Researcher: The target is a pyridoxamine 5'-phosphate oxidase family protein from Actinophytocola sp.: MTETQPRRLGPEERAEALRLLGSVPYGRIVFTERALPAISPVSHIVDRGDVIVRVYAESAVLRAIGQIVAYEADHVDENATVDWSVVVIGVAEKEERAEEIARYDPLLTPALAPGTTHLIRIRPEVVTAQLSTTR

The starting antibody Fv, numbered sequentially along each chain, is: VH: EVQLVESGGGLVQPDGSLRLSCAVSGYIYFNYYLINWIRQTPGKGLEWVASVYYDGDTNYNPSVKGRITISRDGSKNTFYLQMNSLRAEDTAVYYCAKPPIGGGTGGLGVWGQGTLVTVSS VL: DIQLTQSPSSLSASVGDRVTITCRASKSVDSPLFKYLNWYQQKPGRAPKLLIYAASKLQSGVPSRFSGSGSGTHFTLTISSLQPEDFATYYCQQSRIFPWTFGQGTKVEIK

A model of the two together, with the target as the first chain:
Amino acid sequence: MTETQPRRLGPEERAEALRLLGSVPYGRIVFTERALPAISPVSHIVDRGDVIVRVYAESAVLRAIGQIVAYEADHVDENATVDWSVVVIGVAEKEERAEEIARYDPLLTPALAPGTTHLIRIRPEVVTAQLSTTR
Amino acid sequence: EVQLVESGGGLVQPDGSLRLSCAVSGYIYFNYYLINWIRQTPGKGLEWVASVYYDGDTNYNPSVKGRITISRDGSKNTFYLQMNSLRAEDTAVYYCAKPPIGGGTGGLGVWGQGTLVTVSS
Amino acid sequence: DIQLTQSPSSLSASVGDRVTITCRASKSVDSPLFKYLNWYQQKPGRAPKLLIYAASKLQSGVPSRFSGSGSGTHFTLTISSLQPEDFATYYCQQSRIFPWTFGQGTKVEIK
């Protein structure tokens, strides 16, 4: 049983990895807060290759806007083995276009507190993946 | 927990039309990531017909392209297979099916019970 | 299109036997990330049930007597010790390239 190391992906592999990322409903965003790494679990979707995340207005995750961030999601099987892990690196941007917000709202986990959420878009610059291989 | 229920099958004449439905229950938000229609002829193999991703991207088997359309009711967790210009070879049990959460390799872990379509000759 | 051919088309076996079913693809179903080969069990009057995904990964709730192996164009499903509930038809399926395709099936019958 062999496990691959994380590596940067070419265009075709990136499409595969982004489909994996979209196949789970949440991940973790990694950003910088006061010169230290900060990690937050968030709900996401993948739309046309971009990662879309909902955050609450009081969330520390809003401080990630304008930063280069990492976004990670994975799937673990029933034997506690990581089937796959995908990391996307890109700039976190606030989504402010009303048409896009309306498109994404029904696709994301419903907000627990109405009227106080924002959407963040991450366009992947680098995509890496780690896979469990079994022979 | 997640259930798929097909409906809308029945007897139809050649060149007729029929719309099949696939109702998705359970975790409404994520349960429609990728919905597929698979058909099976009596005593024969399985054939993939069409799929739709949650972002609206669709794929069709060339054998049905131009006659069959997959769509989603945006206000409901219901998916449709619109079938037009039906032929005898379209007679089959039609299933809707989806991969499980994290199943990005297309293995279909959740299936409905199927609905029979019969195109009379 | 990728055609899948299973062998044998049918077999007879006894409870406790080791059973091996082969699936051959006309083109590789491997990508750099995954082996896009899945295995299903189907009993009469029921929908298929996923057993193995990504060539060798056991689906949740599937007994460990089922295993899958292979790469490229050659894949196998193995049942290490056949049980009474395992008499069914088995299908391989590729999800590498649309249209997705299934093998013709292998019927496993009680001897």

Modeller: All structures and binding effects here are computed, not measured, and may be mistaken.

Researcher: For the first round, how do heavy-chain G102A/G104A and light-chain K57L affect binding strength?

Modeller: Predicted binding falls sharply, and no reliable pose emerges. In the starting design, heavy-chain G102 in CDR-H3 hydrogen-bonds through its backbone to target S23 and W84, and light-chain K57 forms a salt bridge with target D83. Added methyl groups may crowd the loop, and leucine cannot keep the bridge, but their effects cannot be separated.

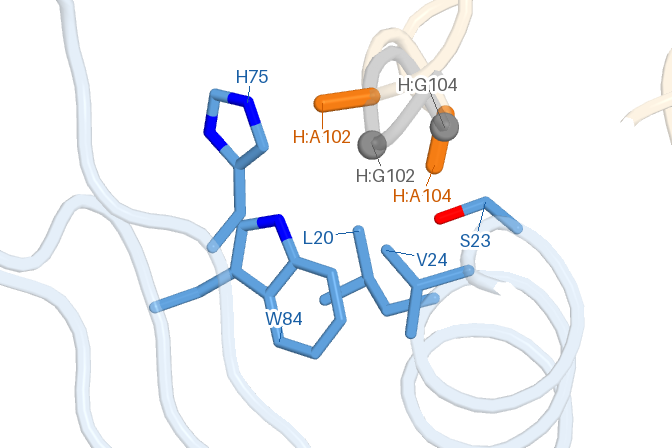
Heavy-chain G102A/G104A near target S23 and W84, with old side chains gray, new ones orange and target residues blue. Dashes in these pictures mark polar contacts in a single prediction; the discussion ignores those that don't recur across predictions.

Researcher: Do heavy-chain N31Y and light-chain S31G/F34I compromise binding relative to the start?

Modeller: No, they are a predicted improvement and become the baseline. In CDR-L1, G31 gives up serine's hydrogen bond to target E16, while I34 keeps target L20 and trades L131 for E16. Heavy-chain position 31 has no stable contact either way. These contacts do not clearly explain the gain.

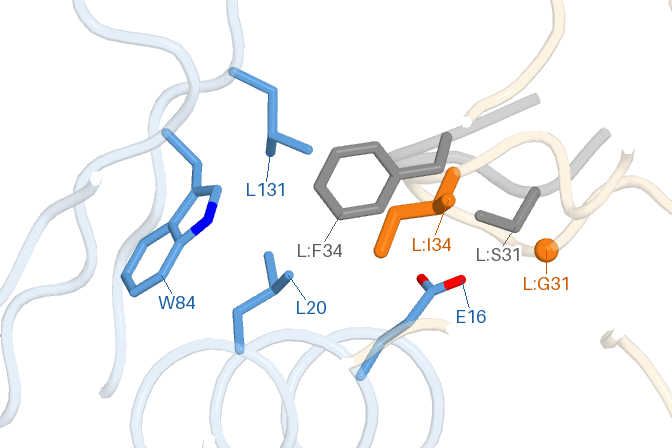
Light-chain S31G/F34I with target E16, L20 and L131.

Researcher: What do heavy-chain Y31G and light-chain I34F do to affinity?

Modeller: Predicted affinity holds about steady, so the baseline stays. Light-chain F34 regains target L131 and adds a backbone hydrogen bond to E16, while heavy-chain G31 only grazes target G22. Heavy-chain Y29 exchanges target T109 and P110 for V24, so gains and losses may cancel.

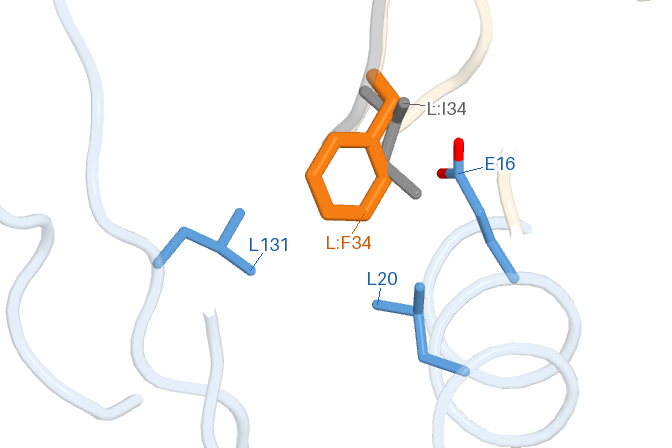
Light-chain I34F with target E16, L20 and L131.

Researcher: Would ordering heavy-chain Y29F with light-chain G31N/P32T give me a better binder?

Modeller: No, a worse one is predicted. Heavy-chain Y29 rests against target P25, T109 and P110, whereas phenylalanine finds no lasting contact. Light-chain N31 meets target E12 and E13, and light-chain T32 hydrogen-bonds to E13 but lacks proline's packing against E12 and E16. The new polar contacts apparently fail to repay the losses.

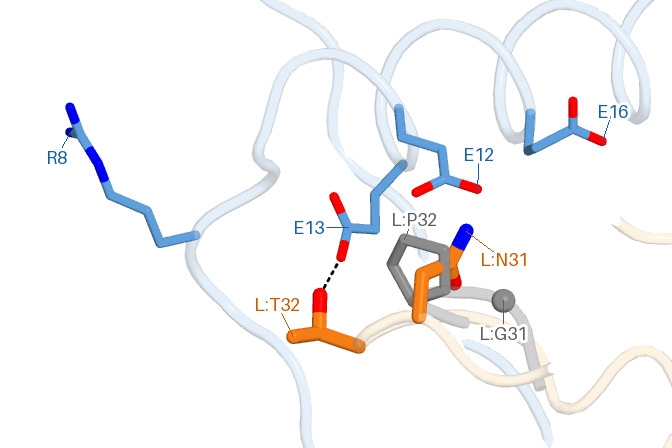
Light-chain G31N/P32T with target E12, E13 and E16.

Researcher: Identify the impact of heavy-chain Y29N/Y31L on binding strength.

Modeller: Modelled binding is essentially unaffected, and neither swap is kept. Heavy-chain N29 loses the tyrosine's packing and only brushes target L107, while heavy-chain position 31 stays unengaged. This suggests the ring at 29 is dispensable here.

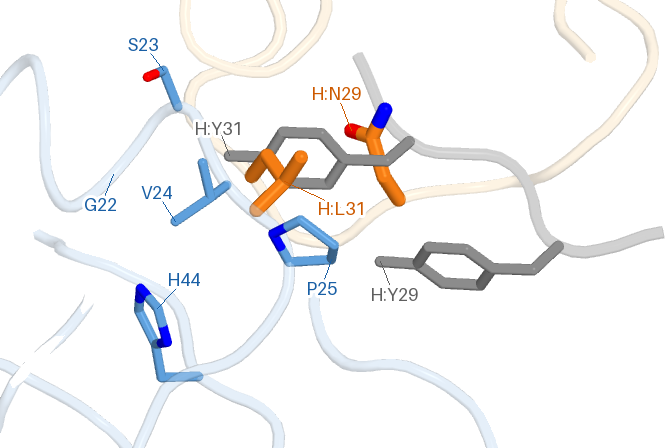
Heavy-chain Y29N/Y31L near target S23, V24 and P25, with the old binder laid onto the new pose.

Researcher: Do heavy-chain Y33W/G102Q and light-chain R96V compromise binding relative to the baseline?

Modeller: Yes, severely in the prediction, which yields no dependable pose. In the baseline, heavy-chain Y33 lies against target G22 and S23, and light-chain R96 pairs with target E12. Valine removes that charge, and glutamine may not fit where heavy-chain G102 bonds to target S23. Any of the swaps could contribute.

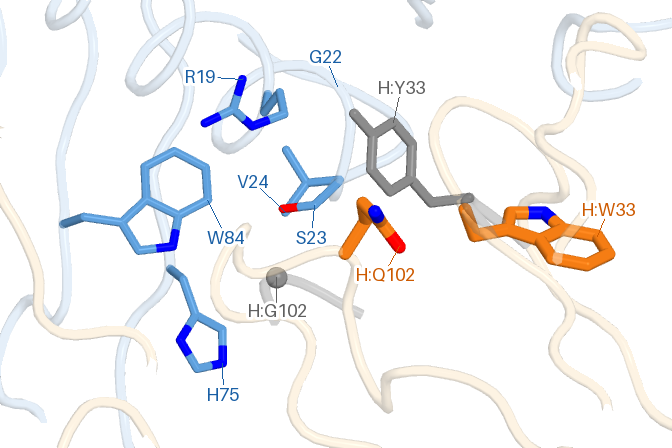
Heavy-chain Y33W/G102Q near target G22, S23 and W84, with the variant laid onto the earlier design's pose.

Researcher: What do heavy-chain Y29D/Y31L and light-chain I34F do to affinity?

Modeller: They lower predicted affinity. Heavy-chain D29 only skims target P25 and T109, where tyrosine packs, although heavy-chain L31 gains target I45 and light-chain F34 gains target L131. Since asparagine at heavy-chain 29 is tolerated, aspartate's charge may be a liability, but this round does not isolate it.

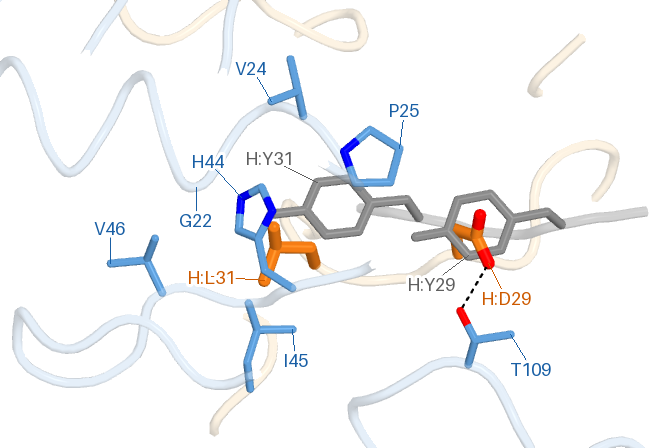
Heavy-chain Y29D/Y31L near target P25, I45 and T109, with the old binder laid onto the new pose.

Researcher: Would light-chain P32I/S56Y give me a better binder than I have now?

Modeller: No, it is expected to be worse. In CDR-L2, Y56 reaches target S132 through R135, where serine makes no stable contact. Light-chain I32 keeps target E12 and E13 and bonds to E16 through its backbone, but light-chain positions 32, 34 and 36 all stop packing against E16. The branched side chain may unsettle CDR-L1 on this helix.

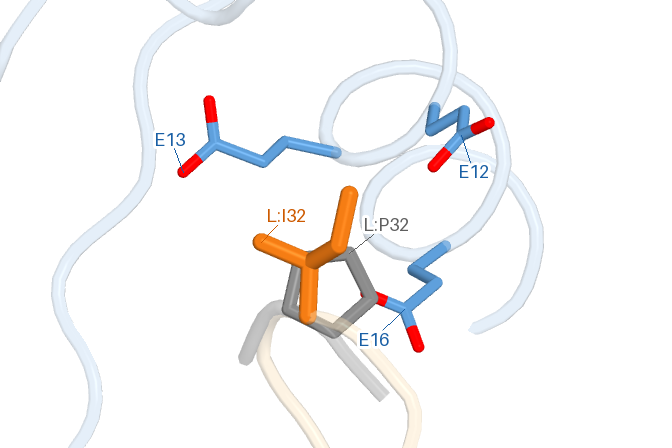
Light-chain P32I with target E12, E13 and E16.

Researcher: How does heavy-chain Y33E/G102V/G104Y affect binding strength?

Modeller: Computed binding drops steeply, with no trustworthy pose. Both baseline glycines hydrogen-bond through their backbones to target S23, a close approach that bulky side chains probably obstruct. Glutamate also replaces the ring lying against target G22 and S23 with a charge.

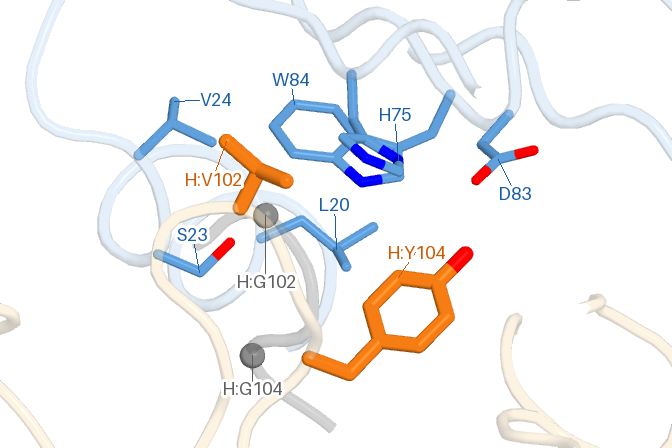
Heavy-chain G102V/G104Y with target L20, S23 and W84.

Researcher: Does heavy-chain Y54R/G102N compromise binding?

Modeller: Yes, the predicted loss is large. Heavy-chain N102 loses glycine's bonds to target S23 and W84, and its neighbour I101 leaves target V24. In CDR-H2, position 54 moves its hydrogen bond from the backbone of target V46 to that of L107. Every round replacing heavy-chain G102 fares far worse, which implicates it, though it is never swapped alone.

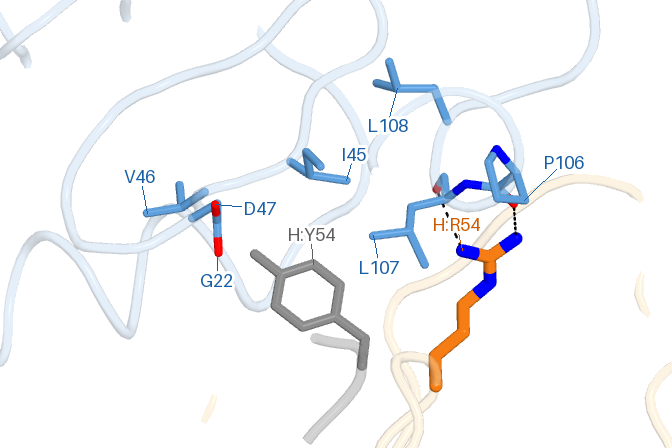
Heavy-chain Y54R with target V46, D47 and L107.

Researcher: What do heavy-chain Y31R and light-chain I34F do to affinity?

Modeller: They lower modelled affinity. Light-chain F34 again adds target L131, and heavy-chain R31 merely grazes target P106 through L108. Light-chain K57 loses packing against target D83, and light-chain G61 its bond to target E78. The same design with glycine at heavy-chain 31 matches the baseline, which points to arginine as the cost.

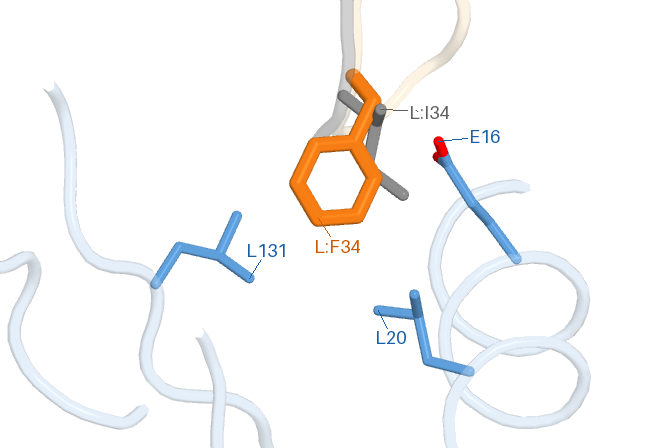
Light-chain I34F beside target E16, L20 and L131.

Researcher: Would ordering heavy-chain I101P with light-chain I34F give me a better binder?

Modeller: No, a weaker one is predicted. Heavy-chain P101 trades isoleucine's packing against target V24 for a backbone hydrogen bond to H75, while light-chain F34 reaches target L131 as before. Losing that hydrophobic contact, or stiffening CDR-H3 beside G102, could be responsible.

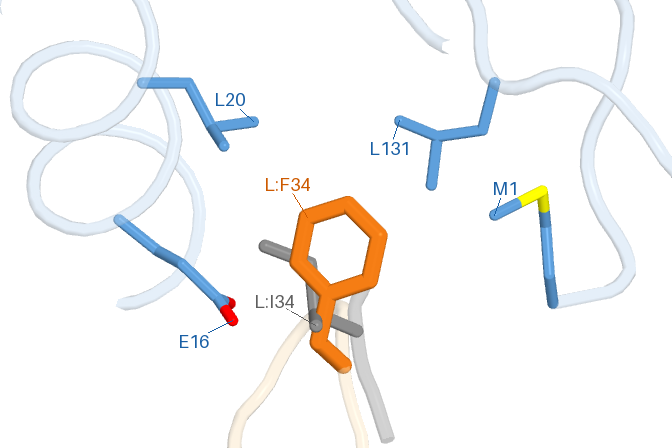
Light-chain I34F with target M1, E16, L20 and L131.

Researcher: Identify the impact of heavy-chain Y32N and light-chain S60D on binding strength.

Modeller: Predicted binding increases, and both swaps join the baseline. Heavy-chain N32 lightly touches target R19 and G22, where tyrosine has no stable contact, and heavy-chain Y27 gains a hydrogen bond to target T109. Light-chain S60 hydrogen-bonds to target E78; aspartate bonds to that residue's backbone and packs against both D77 and E78. The closer fit may outweigh the like charges, but neither swap can be credited alone.

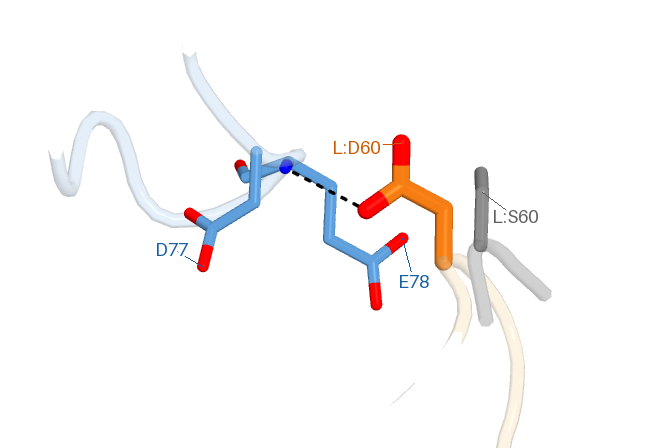
Light-chain S60D with target D77 and E78.

Researcher: Do heavy-chain Y54N and light-chain P32A compromise binding relative to this baseline?

Modeller: No, they improve it in the prediction and are kept. Heavy-chain N54 gives up tyrosine's hydrogen bond to target D47 and most of its contact with L107, and heavy-chain Y27 loses its new bond. However, heavy-chain F30 gains target L108, T109 and P110. Light-chain A32 keeps target E12 and E13 and exchanges packing against E16 for a backbone hydrogen bond. Smaller side chains may let both loops settle better.

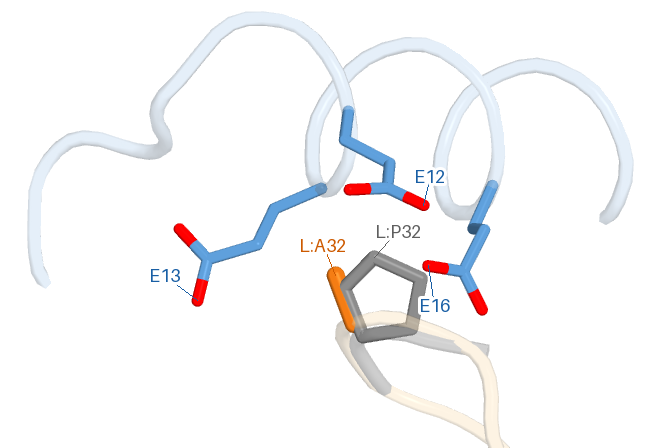
Light-chain P32A with target E12, E13 and E16.

Researcher: Which design is best overall?

Modeller: The one carrying heavy-chain N31Y/Y32N/Y54N and light-chain S31G/P32A/F34I/S60D. It has a confidently modelled interface and is predicted to bind far better than the start: VH: EVQLVESGGGLVQPDGSLRLSCAVSGYIYFYNYLINWIRQTPGKGLEWVASVYNDGDTNYNPSVKGRITISRDGSKNTFYLQMNSLRAEDTAVYYCAKPPIGGGTGGLGVWGQGTLVTVSS VL: DIQLTQSPSSLSASVGDRVTITCRASKSVDGALIKYLNWYQQKPGRAPKLLIYAASKLQDGVPSRFSGSGSGTHFTLTISSLQPEDFATYYCQQSRIFPWTFGQGTKVEIK

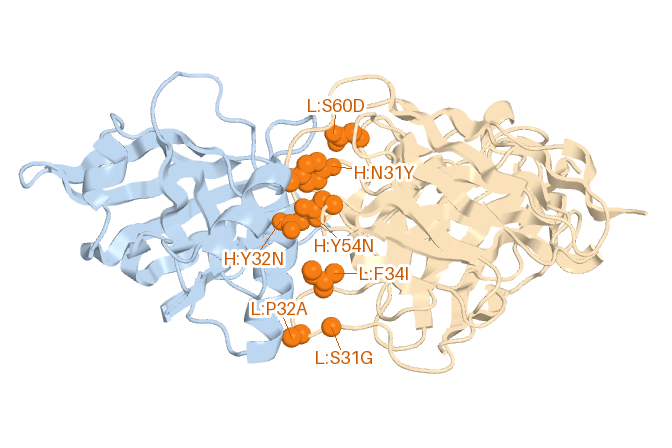
The final complex, with the target pale blue, the binder pale orange and side chains that differ from the start as orange spheres.

Researcher: What does this target want from a binder?

Modeller: The predictions favor glycine at heavy-chain 102 and 104, whose backbones bond to target S23, beside hydrophobic I101 on target V24. In CDR-H1, aromatic F30 covers target L107 through P110, Y31 ends up against target S23 through P25, and polar N32 bonds to the backbones of target G22 and V46.

On the light chain, they favor small A32, aliphatic L33 and I34, and hydrogen-bonding Y36 along the target helix around E16. Light-chain Y53 and positively charged K57 hold target D83, while light-chain D60 and G61 bond to target E78.

They disfavor designs with side chains added at those CDR-H3 glycines, proline at heavy-chain 101, aspartate at heavy-chain 29, arginine at heavy-chain 31, or branched residues at light-chain 32. Because the swaps come in groups, these preferences remain inferences.